# Nanobody substitutions against a HicB family antitoxin

The target is a type II toxin-antitoxin system HicB family antitoxin from the Terrabacteria group.

Target sequence: MLTRDQYLKIPYVLVIESVPGPDGEWCRRASFPEVPGAVAEAESAIEAMDVAEERRVKIILDWLDAGIPVPVPRPPLES

Starting nanobody, numbered sequentially: QVQLQESGGGLVQPGGSLRLSCAASGRTDSINSSSWFRQAPGKEREFVAVAFLGNGRTFYADSVQGRFTVSRDDAKNTVYLQMNSLKPEDTAVYYCAILGTDGYGSSRFYWGQGTQVTVSS

A model of the two together, with the target as the first chain:
Amino acid sequence: MLTRDQYLKIPYVLVIESVPGPDGEWCRRASFPEVPGAVAEAESAIEAMDVAEERRVKIILDWLDAGIPVPVPRPPLES
Amino acid sequence: QVQLQESGGGLVQPGGSLRLSCAASGRTDSINSSSWFRQAPGKEREFVAVAFLGNGRTFYADSVQGRFTVSRDDAKNTVYLQMNSLKPEDTAVYYCAILGTDGYGSSRFYWGQGTQVTVSS
């Protein structure tokens, strides 16, 4: 069983993409597909990543506090 | 704000089946996980099942694995719990819980009021 700190350090996939914004300007979208809801859009990629990271942390802690299993990208043990 | 309406509970004989439903209303947020918990009288609430949005993953408590199936109808914002091969130890109040994003981008848990499931002869 992982500690809360270890759950927050799981190396989830981060996806950065360009999406159309208002007036046809490009916006950046950052998301963690493995943590639904950890998504943000912003003018800069760094801003989108920062907000998505904050949302990822909140969601994982909410799952832990409720006793819901946190998705893990791969098994913790391999021979 | 999200409101949850649970249904489908009742009295059933051992070996029987029930299908619980949990309809979410309030279309301000995405639902990112939908889960079921249960609580028997005098016992702590325990996790039963969860369905995650996005990757479609589901997880079950060991005690219900292979007998219960959680599913979602995203168009209706409804989550279901199909309970087969019911046993007397499944008797409990079943609660729906969802994690949804509020209008400020923060996540929040919402809980239903529960539906009674009784498995008895």

All structures and changes in binding described here are computed predictions, not measurements.

## L99K

Problem: The reference, meaning the best design so far, is the starting nanobody. Its placement on the target is uncertain, so L99 in CDR3 has no known contacts. Would L99K make the predicted complex more or less stable?

Solution: Less stable. Adding a positive charge leaves the placement unresolved, so contacts cannot explain the loss. The reference stays.

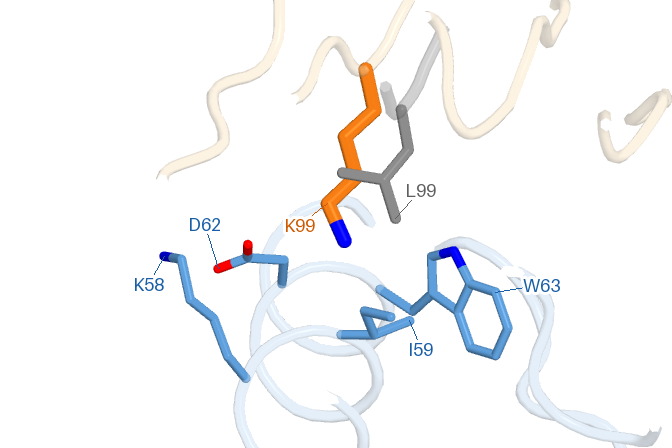
L99K with target K58, I59, D62 and W63; close-ups show old side chains gray, new ones orange and target residues blue. These views use one predicted model apiece and draw its polar contacts as dashes; the text goes by what most predictions agree on, which may be fewer bonds.

## L53W + F59V + S107D + F109Y

Problem: Binder L53 and F59 lie in CDR2, and S107 and F109 in CDR3, all without reliable contacts. Is any binding benefit predicted from L53W + F59V + S107D + F109Y?

Solution: None; the set is a predicted liability and is dropped. The mutant also lacks a credible pose, and no single substitution can be blamed.

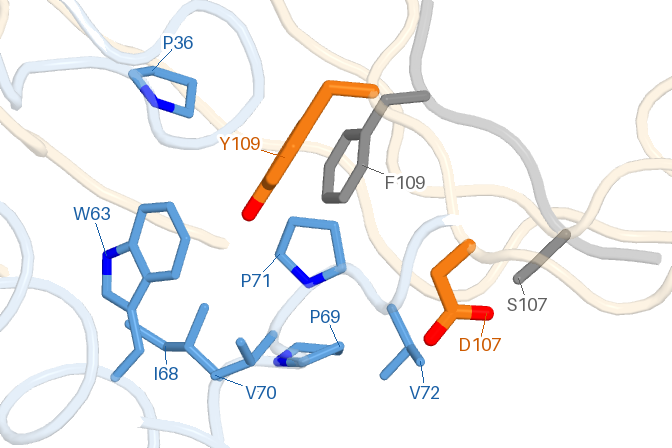
F109Y and S107D, with the old binder laid onto the new pose, and target residues including W63, I68 and P71.

## F109L

Problem: The reference's F109 has no assignable target partner. Label F109L as a predicted gain, loss or neutral change in binding.

Solution: Gain. A credible pose appears, with L109 grazing target A66 and I68. Leucine may fit this small nonpolar patch better than a rigid ring, although such light contact hardly explains the whole change. The mutant becomes the reference.

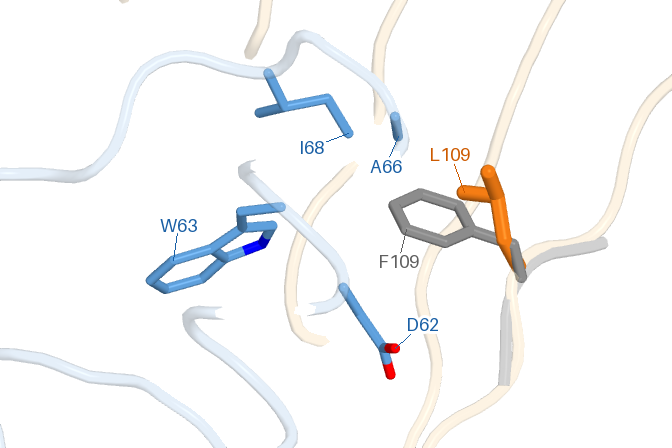
F109L with target D62, W63, A66 and I68.

## L109I

Problem: Binder L109 lightly touches target A66 and I68. How would you describe the predicted impact of L109I on binding?

Solution: Negligible, most likely. Isoleucine brushes the same two residues, suggesting that the patch accepts either branching pattern. The reference keeps leucine.

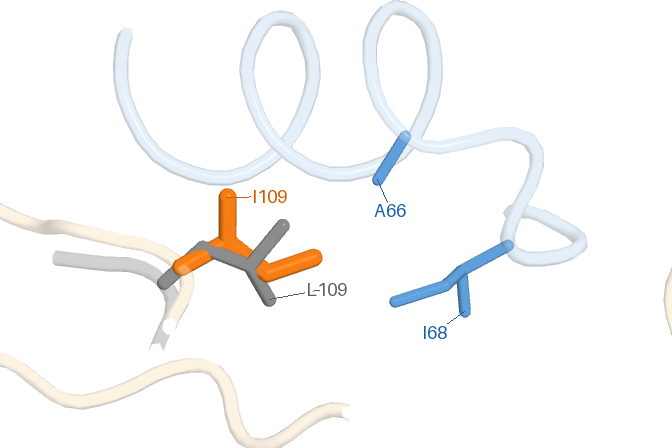
L109I with target A66 and I68.

## S33P + R57K + G105V + S107G

Problem: Binder S33 (CDR1) hydrogen-bonds to target W63, and R57 (CDR2) to the target's V72 backbone. In CDR3, G105 grazes target R55, while S107 hydrogen-bonds to target D62 and, through its backbone, K58. Is weaker binding predicted for S33P + R57K + G105V + S107G?

Solution: Yes, much weaker binding is predicted, and the reference stays. The pose becomes unreliable. Removing two hydroxyls and altering the arginine could disrupt several hydrogen bonds, but the individual effects are inseparable.

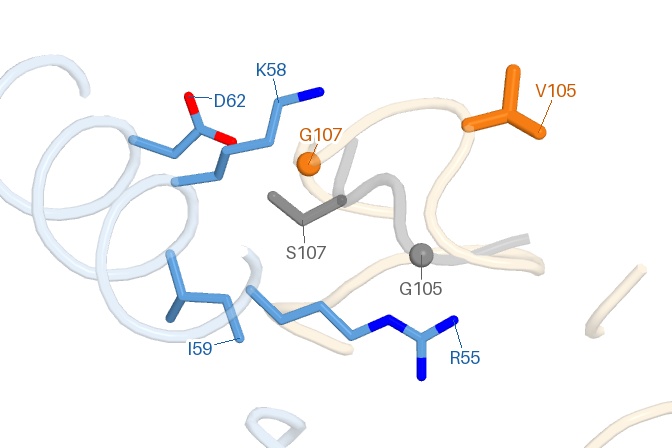
S107G and G105V with target R55, K58, I59 and D62.

## Y104G

Problem: Y104 in CDR3 makes only glancing contact with target R55. With Y104G, would the modelled complex be more or less stable?

Solution: About equally stable. Glycine retains the faint contact, so the ring apparently contributes little. The reference is unchanged.

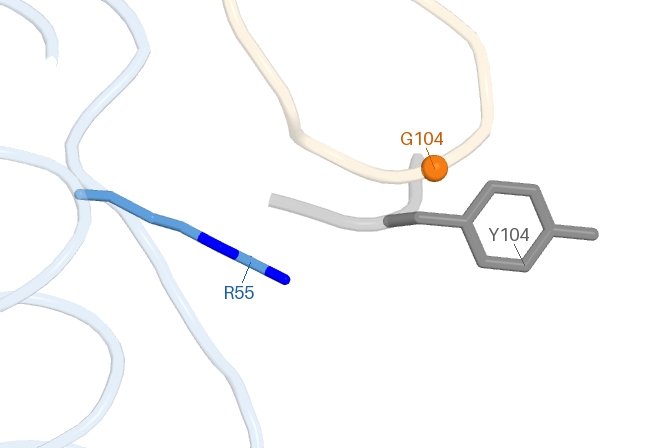
Y104G with target R55.

## S107L

Problem: Binder S107 hydrogen-bonds to K58 and D62 on the target's helix. Does S107L offer any predicted binding benefit?

Solution: None. It is a major predicted liability and is discarded. No dependable pose remains. Leucine lacks the hydroxyl and puts nonpolar bulk beside two charged residues, where it may also displace the CDR3 backbone.

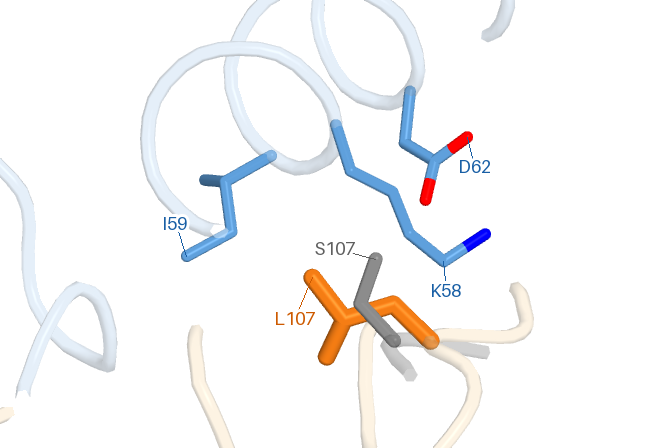
S107L with target K58, I59 and D62.

## N32V + S35I + F52L + R57Q

Problem: In CDR1, N32 rests against target P36 and W63 and hydrogen-bonds to the P36 backbone, while S35 meets target I68. In CDR2, F52 contacts target W63, I68 and P71, and R57 bonds to the target's V72 backbone. Is N32V + S35I + F52L + R57Q a predicted gain, loss or neutral change?

Solution: A large loss, so the reference stands. The binder can no longer be placed reliably. Lost hydrogen bonds, crowding at binder position 35 and the missing ring are all plausible causes.

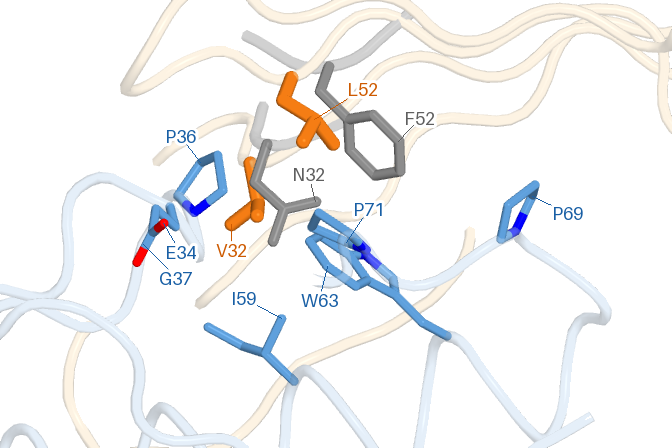
N32V and F52L with target residues including P36, W63 and P71.

## L53A

Problem: L53 in CDR2 just reaches P36 in a target loop. What impact on binding is expected from L53A?

Solution: Positive, most likely. A53 sits more fully against target P36 despite being smaller, perhaps because a methyl group lets the loops approach each other. This mutant is the new reference.

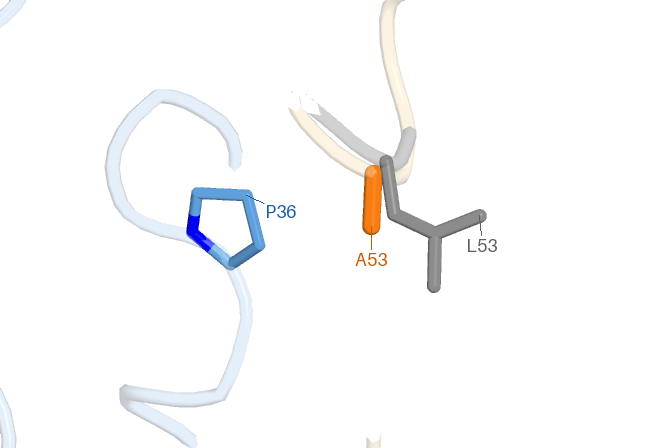
L53A with target P36.

## L99G + Y104S

Problem: Binder L99 lies against target D62 and W63, and Y104 skims target R55. Is the L99G + Y104S mutant predicted to bind less well than the reference?

Solution: No; better binding is predicted, and both substitutions carry forward. G99 has no lasting contact, while the S104 backbone hydrogen-bonds to target R55. Binder S33, S107 and L109 gain packing against target W63, I59 and I68, respectively. Binder N32 loses its contacts with W63, and S107 its bond to D62. The interface seems to resettle, with neither substitution isolated as the cause.

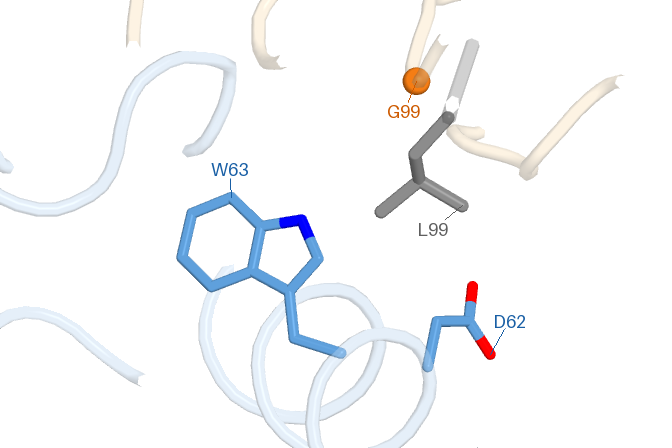
L99G with target D62 and W63.

## D29F + N55T + G99L + G103R

Problem: Binder D29 (CDR1), N55 (CDR2), G99 and G103 (CDR3) make no persistent target contacts. Would D29F + N55T + G99L + G103R make the predicted complex more or less stable?

Solution: More stable, and all four enter the reference. L99 again covers target D62 and W63, T55 brushes target P33 and E34, and F29 and R103 find no steady partners. Binder S107 regains its bond to D62, although packing by R57, S107 and L109 diminishes. Refilling position 99 may help, but the preceding mutant improved while emptying it, so credit remains uncertain.

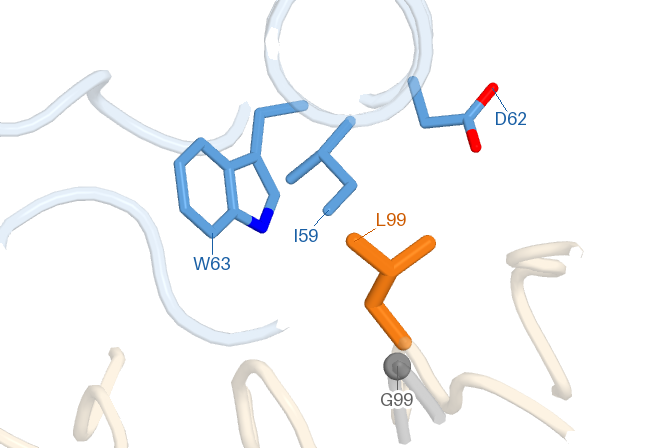
G99L with target I59, D62 and W63.

## F52Q + F59M

Problem: Binder F52 spans target W63, I68 and P71, and binder F59 lies against target P69 and P71. Is there any predicted binding benefit from F52Q + F59M?

Solution: None; the pair is a predicted liability and is not kept. M59 retains both prolines, but Q52 loses I68. Binder S33 loses packing with W63, and R57 its bond to V72, despite new contacts from N32, R57 and L109. Aromatic rings probably suit this nonpolar surface better, though the two effects cannot be separated.

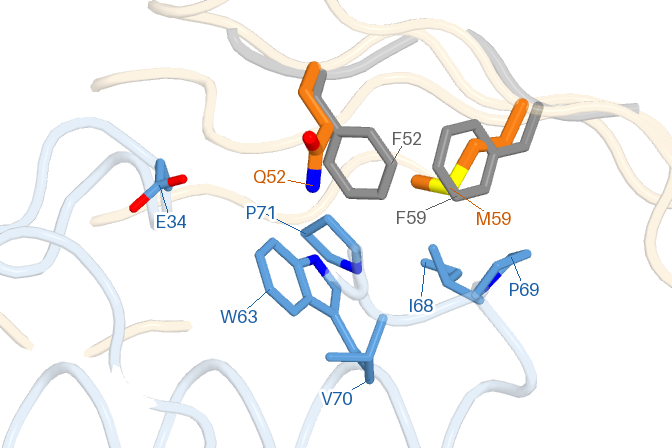
F52Q and F59M with target residues including W63, I68, P69 and P71.

## S104Y

Problem: Binder S104 hydrogen-bonds through its backbone to target R55. Label S104Y as gain, loss or neutral for predicted binding.

Solution: Neutral. Tyrosine keeps the bond, which requires no particular side chain. The reference retains serine.

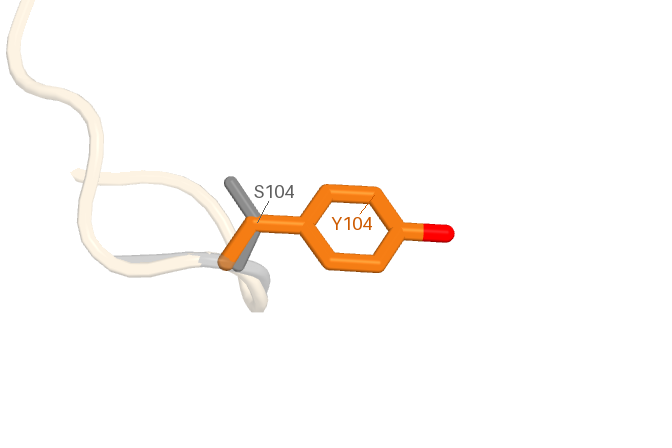
S104Y, with no target residue close enough to be drawn.

## R108S

Problem: R108 in CDR3 has only marginal contact with target D62. How would you describe the predicted effect of R108S on binding?

Solution: Negligible, most likely. Serine loses the contact without evident cost, suggesting that the opposite charges were not forming a useful salt bridge. Arginine stays in the reference.

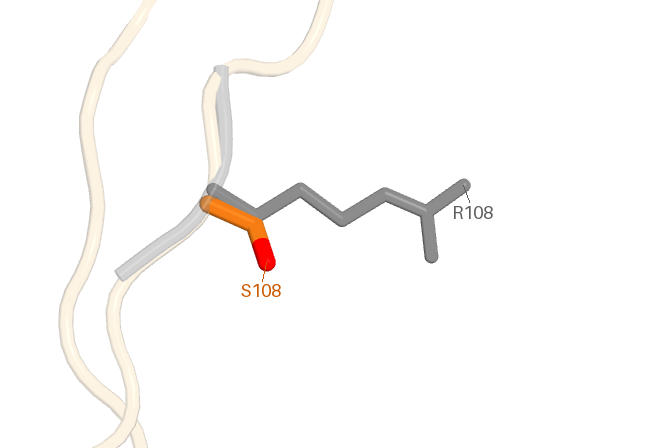
R108S, with no target residue near enough to be drawn.

## S104Y + R108S

Problem: The reference's S104 backbone bonds to target R55, and its R108 grazes target D62. Is weaker binding expected from S104Y + R108S together?

Solution: No, comparable binding is expected. The backbone bond survives and the faint D62 contact disappears, as in the single mutants. Both side chains seem peripheral, and the reference is unchanged.

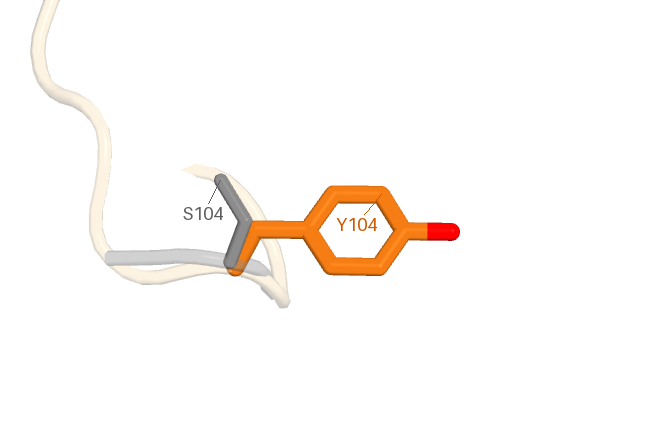
S104Y in the double mutant, with no target residue close enough to be drawn.

## S35E

Problem: S35 in CDR1 sits against target I68. If S35E went into the binder, would the modelled complex be more or less stable?

Solution: Far less stable, so serine stays. The mutant has no trustworthy pose. Glutamate probably forces both bulk and charge against a nonpolar residue. The earlier set containing S35I also fared poorly, consistent with limited room.

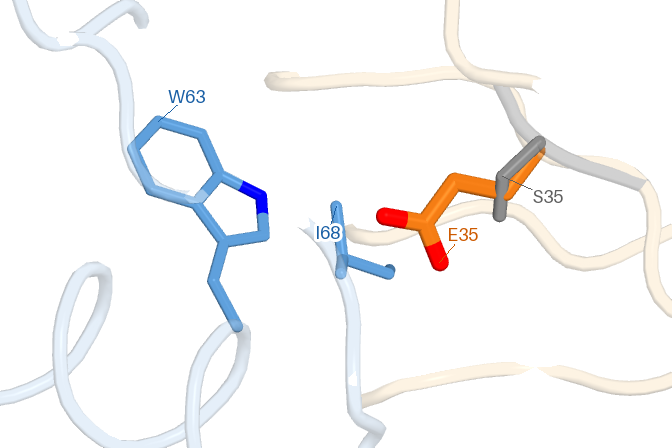
S35E laid onto the earlier design's pose, with target W63 and I68.

## A53I

Problem: Binder A53 rests against target P36. Is any binding benefit expected from A53I?

Solution: None. It is a predicted liability, and alanine is retained. Isoleucine still contacts P36, so the contacts alone do not explain the loss. With leucine also trailing alanine, the likely preference is for a small side chain.

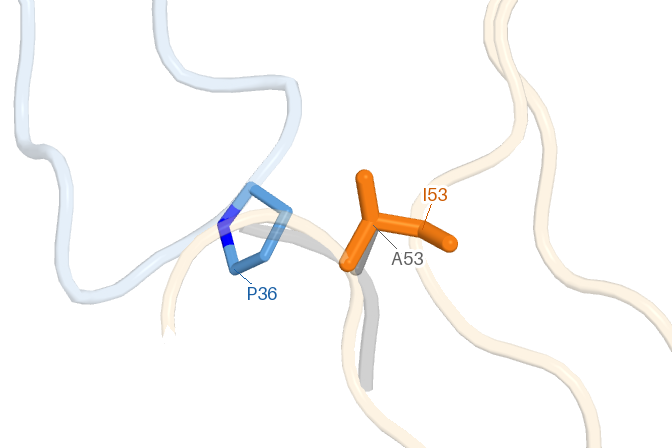
A53I with target P36.

## L99H

Problem: Binder L99 contacts D62 and W63 on the target's helix. Label L99H as a predicted gain, loss or neutral change in binding.

Solution: Gain, and the mutant becomes the reference. H99 keeps both contacts, reaches target I59 and hydrogen-bonds to D62. Binder S107 gives up its own bond to D62, and binder F59 its packing with target P71. Histidine probably suits this mixed surface by combining a flat ring with a polar nitrogen. Lysine's result in the starting design suggests that a group complementary to aspartate is not enough by itself.

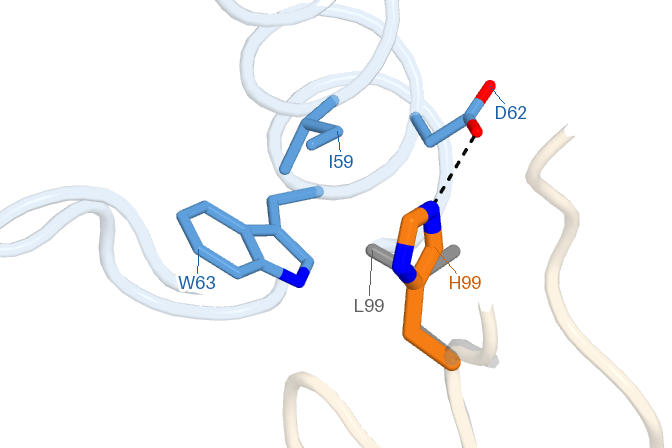
L99H with target I59, D62 and W63.

## The resulting design

The best design overall carries D29F + L53A + N55T + L99H + G103R + Y104S + F109L. It is predicted to bind far better than the starting nanobody, with a confidently modelled interface.

Final sequence: QVQLQESGGGLVQPGGSLRLSCAASGRTFSINSSSWFRQAPGKEREFVAVAFAGTGRTFYADSVQGRFTVSRDDAKNTVYLQMNSLKPEDTAVYYCAIHGTDRSGSSRLYWGQGTQVTVSS

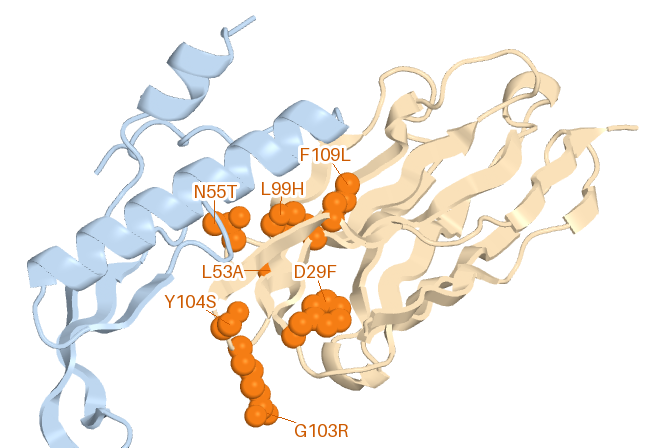
The whole final complex, with the target pale blue, the binder pale orange and side chains that differ from the start as orange spheres.

## What this target wants from a binder

The predictions favor covering target W63 and the neighboring nonpolar loop residues I68, P69 and P71. Binder F52 bridges W63, I68 and P71, while binder F59 and framework F47 meet P69. Binder V50, framework F37 and L109 surround I68. Leucine or isoleucine serves at position 109, where leucine is preferred to phenylalanine.

Along the target's helix, the predictions favor histidine at binder position 99 for packing and a hydrogen bond to D62, and serine at 107, whose backbone bonds to K58. Binder S33 bonds to target W63, N32 touches P36, and R57 bonds to the V72 backbone, albeit near the like-charged target R74. These three were changed only in groups, so their individual importance is uncertain.

Small side chains are favored at binder positions 35 and 53, facing target I68 and P36, while 104 and 108 tolerate the changes tried. The predictions argue against glutamate at 35, leucine at 107, bulky aliphatic residues at 53, lysine at 99 and replacing the rings at 52 and 59 together.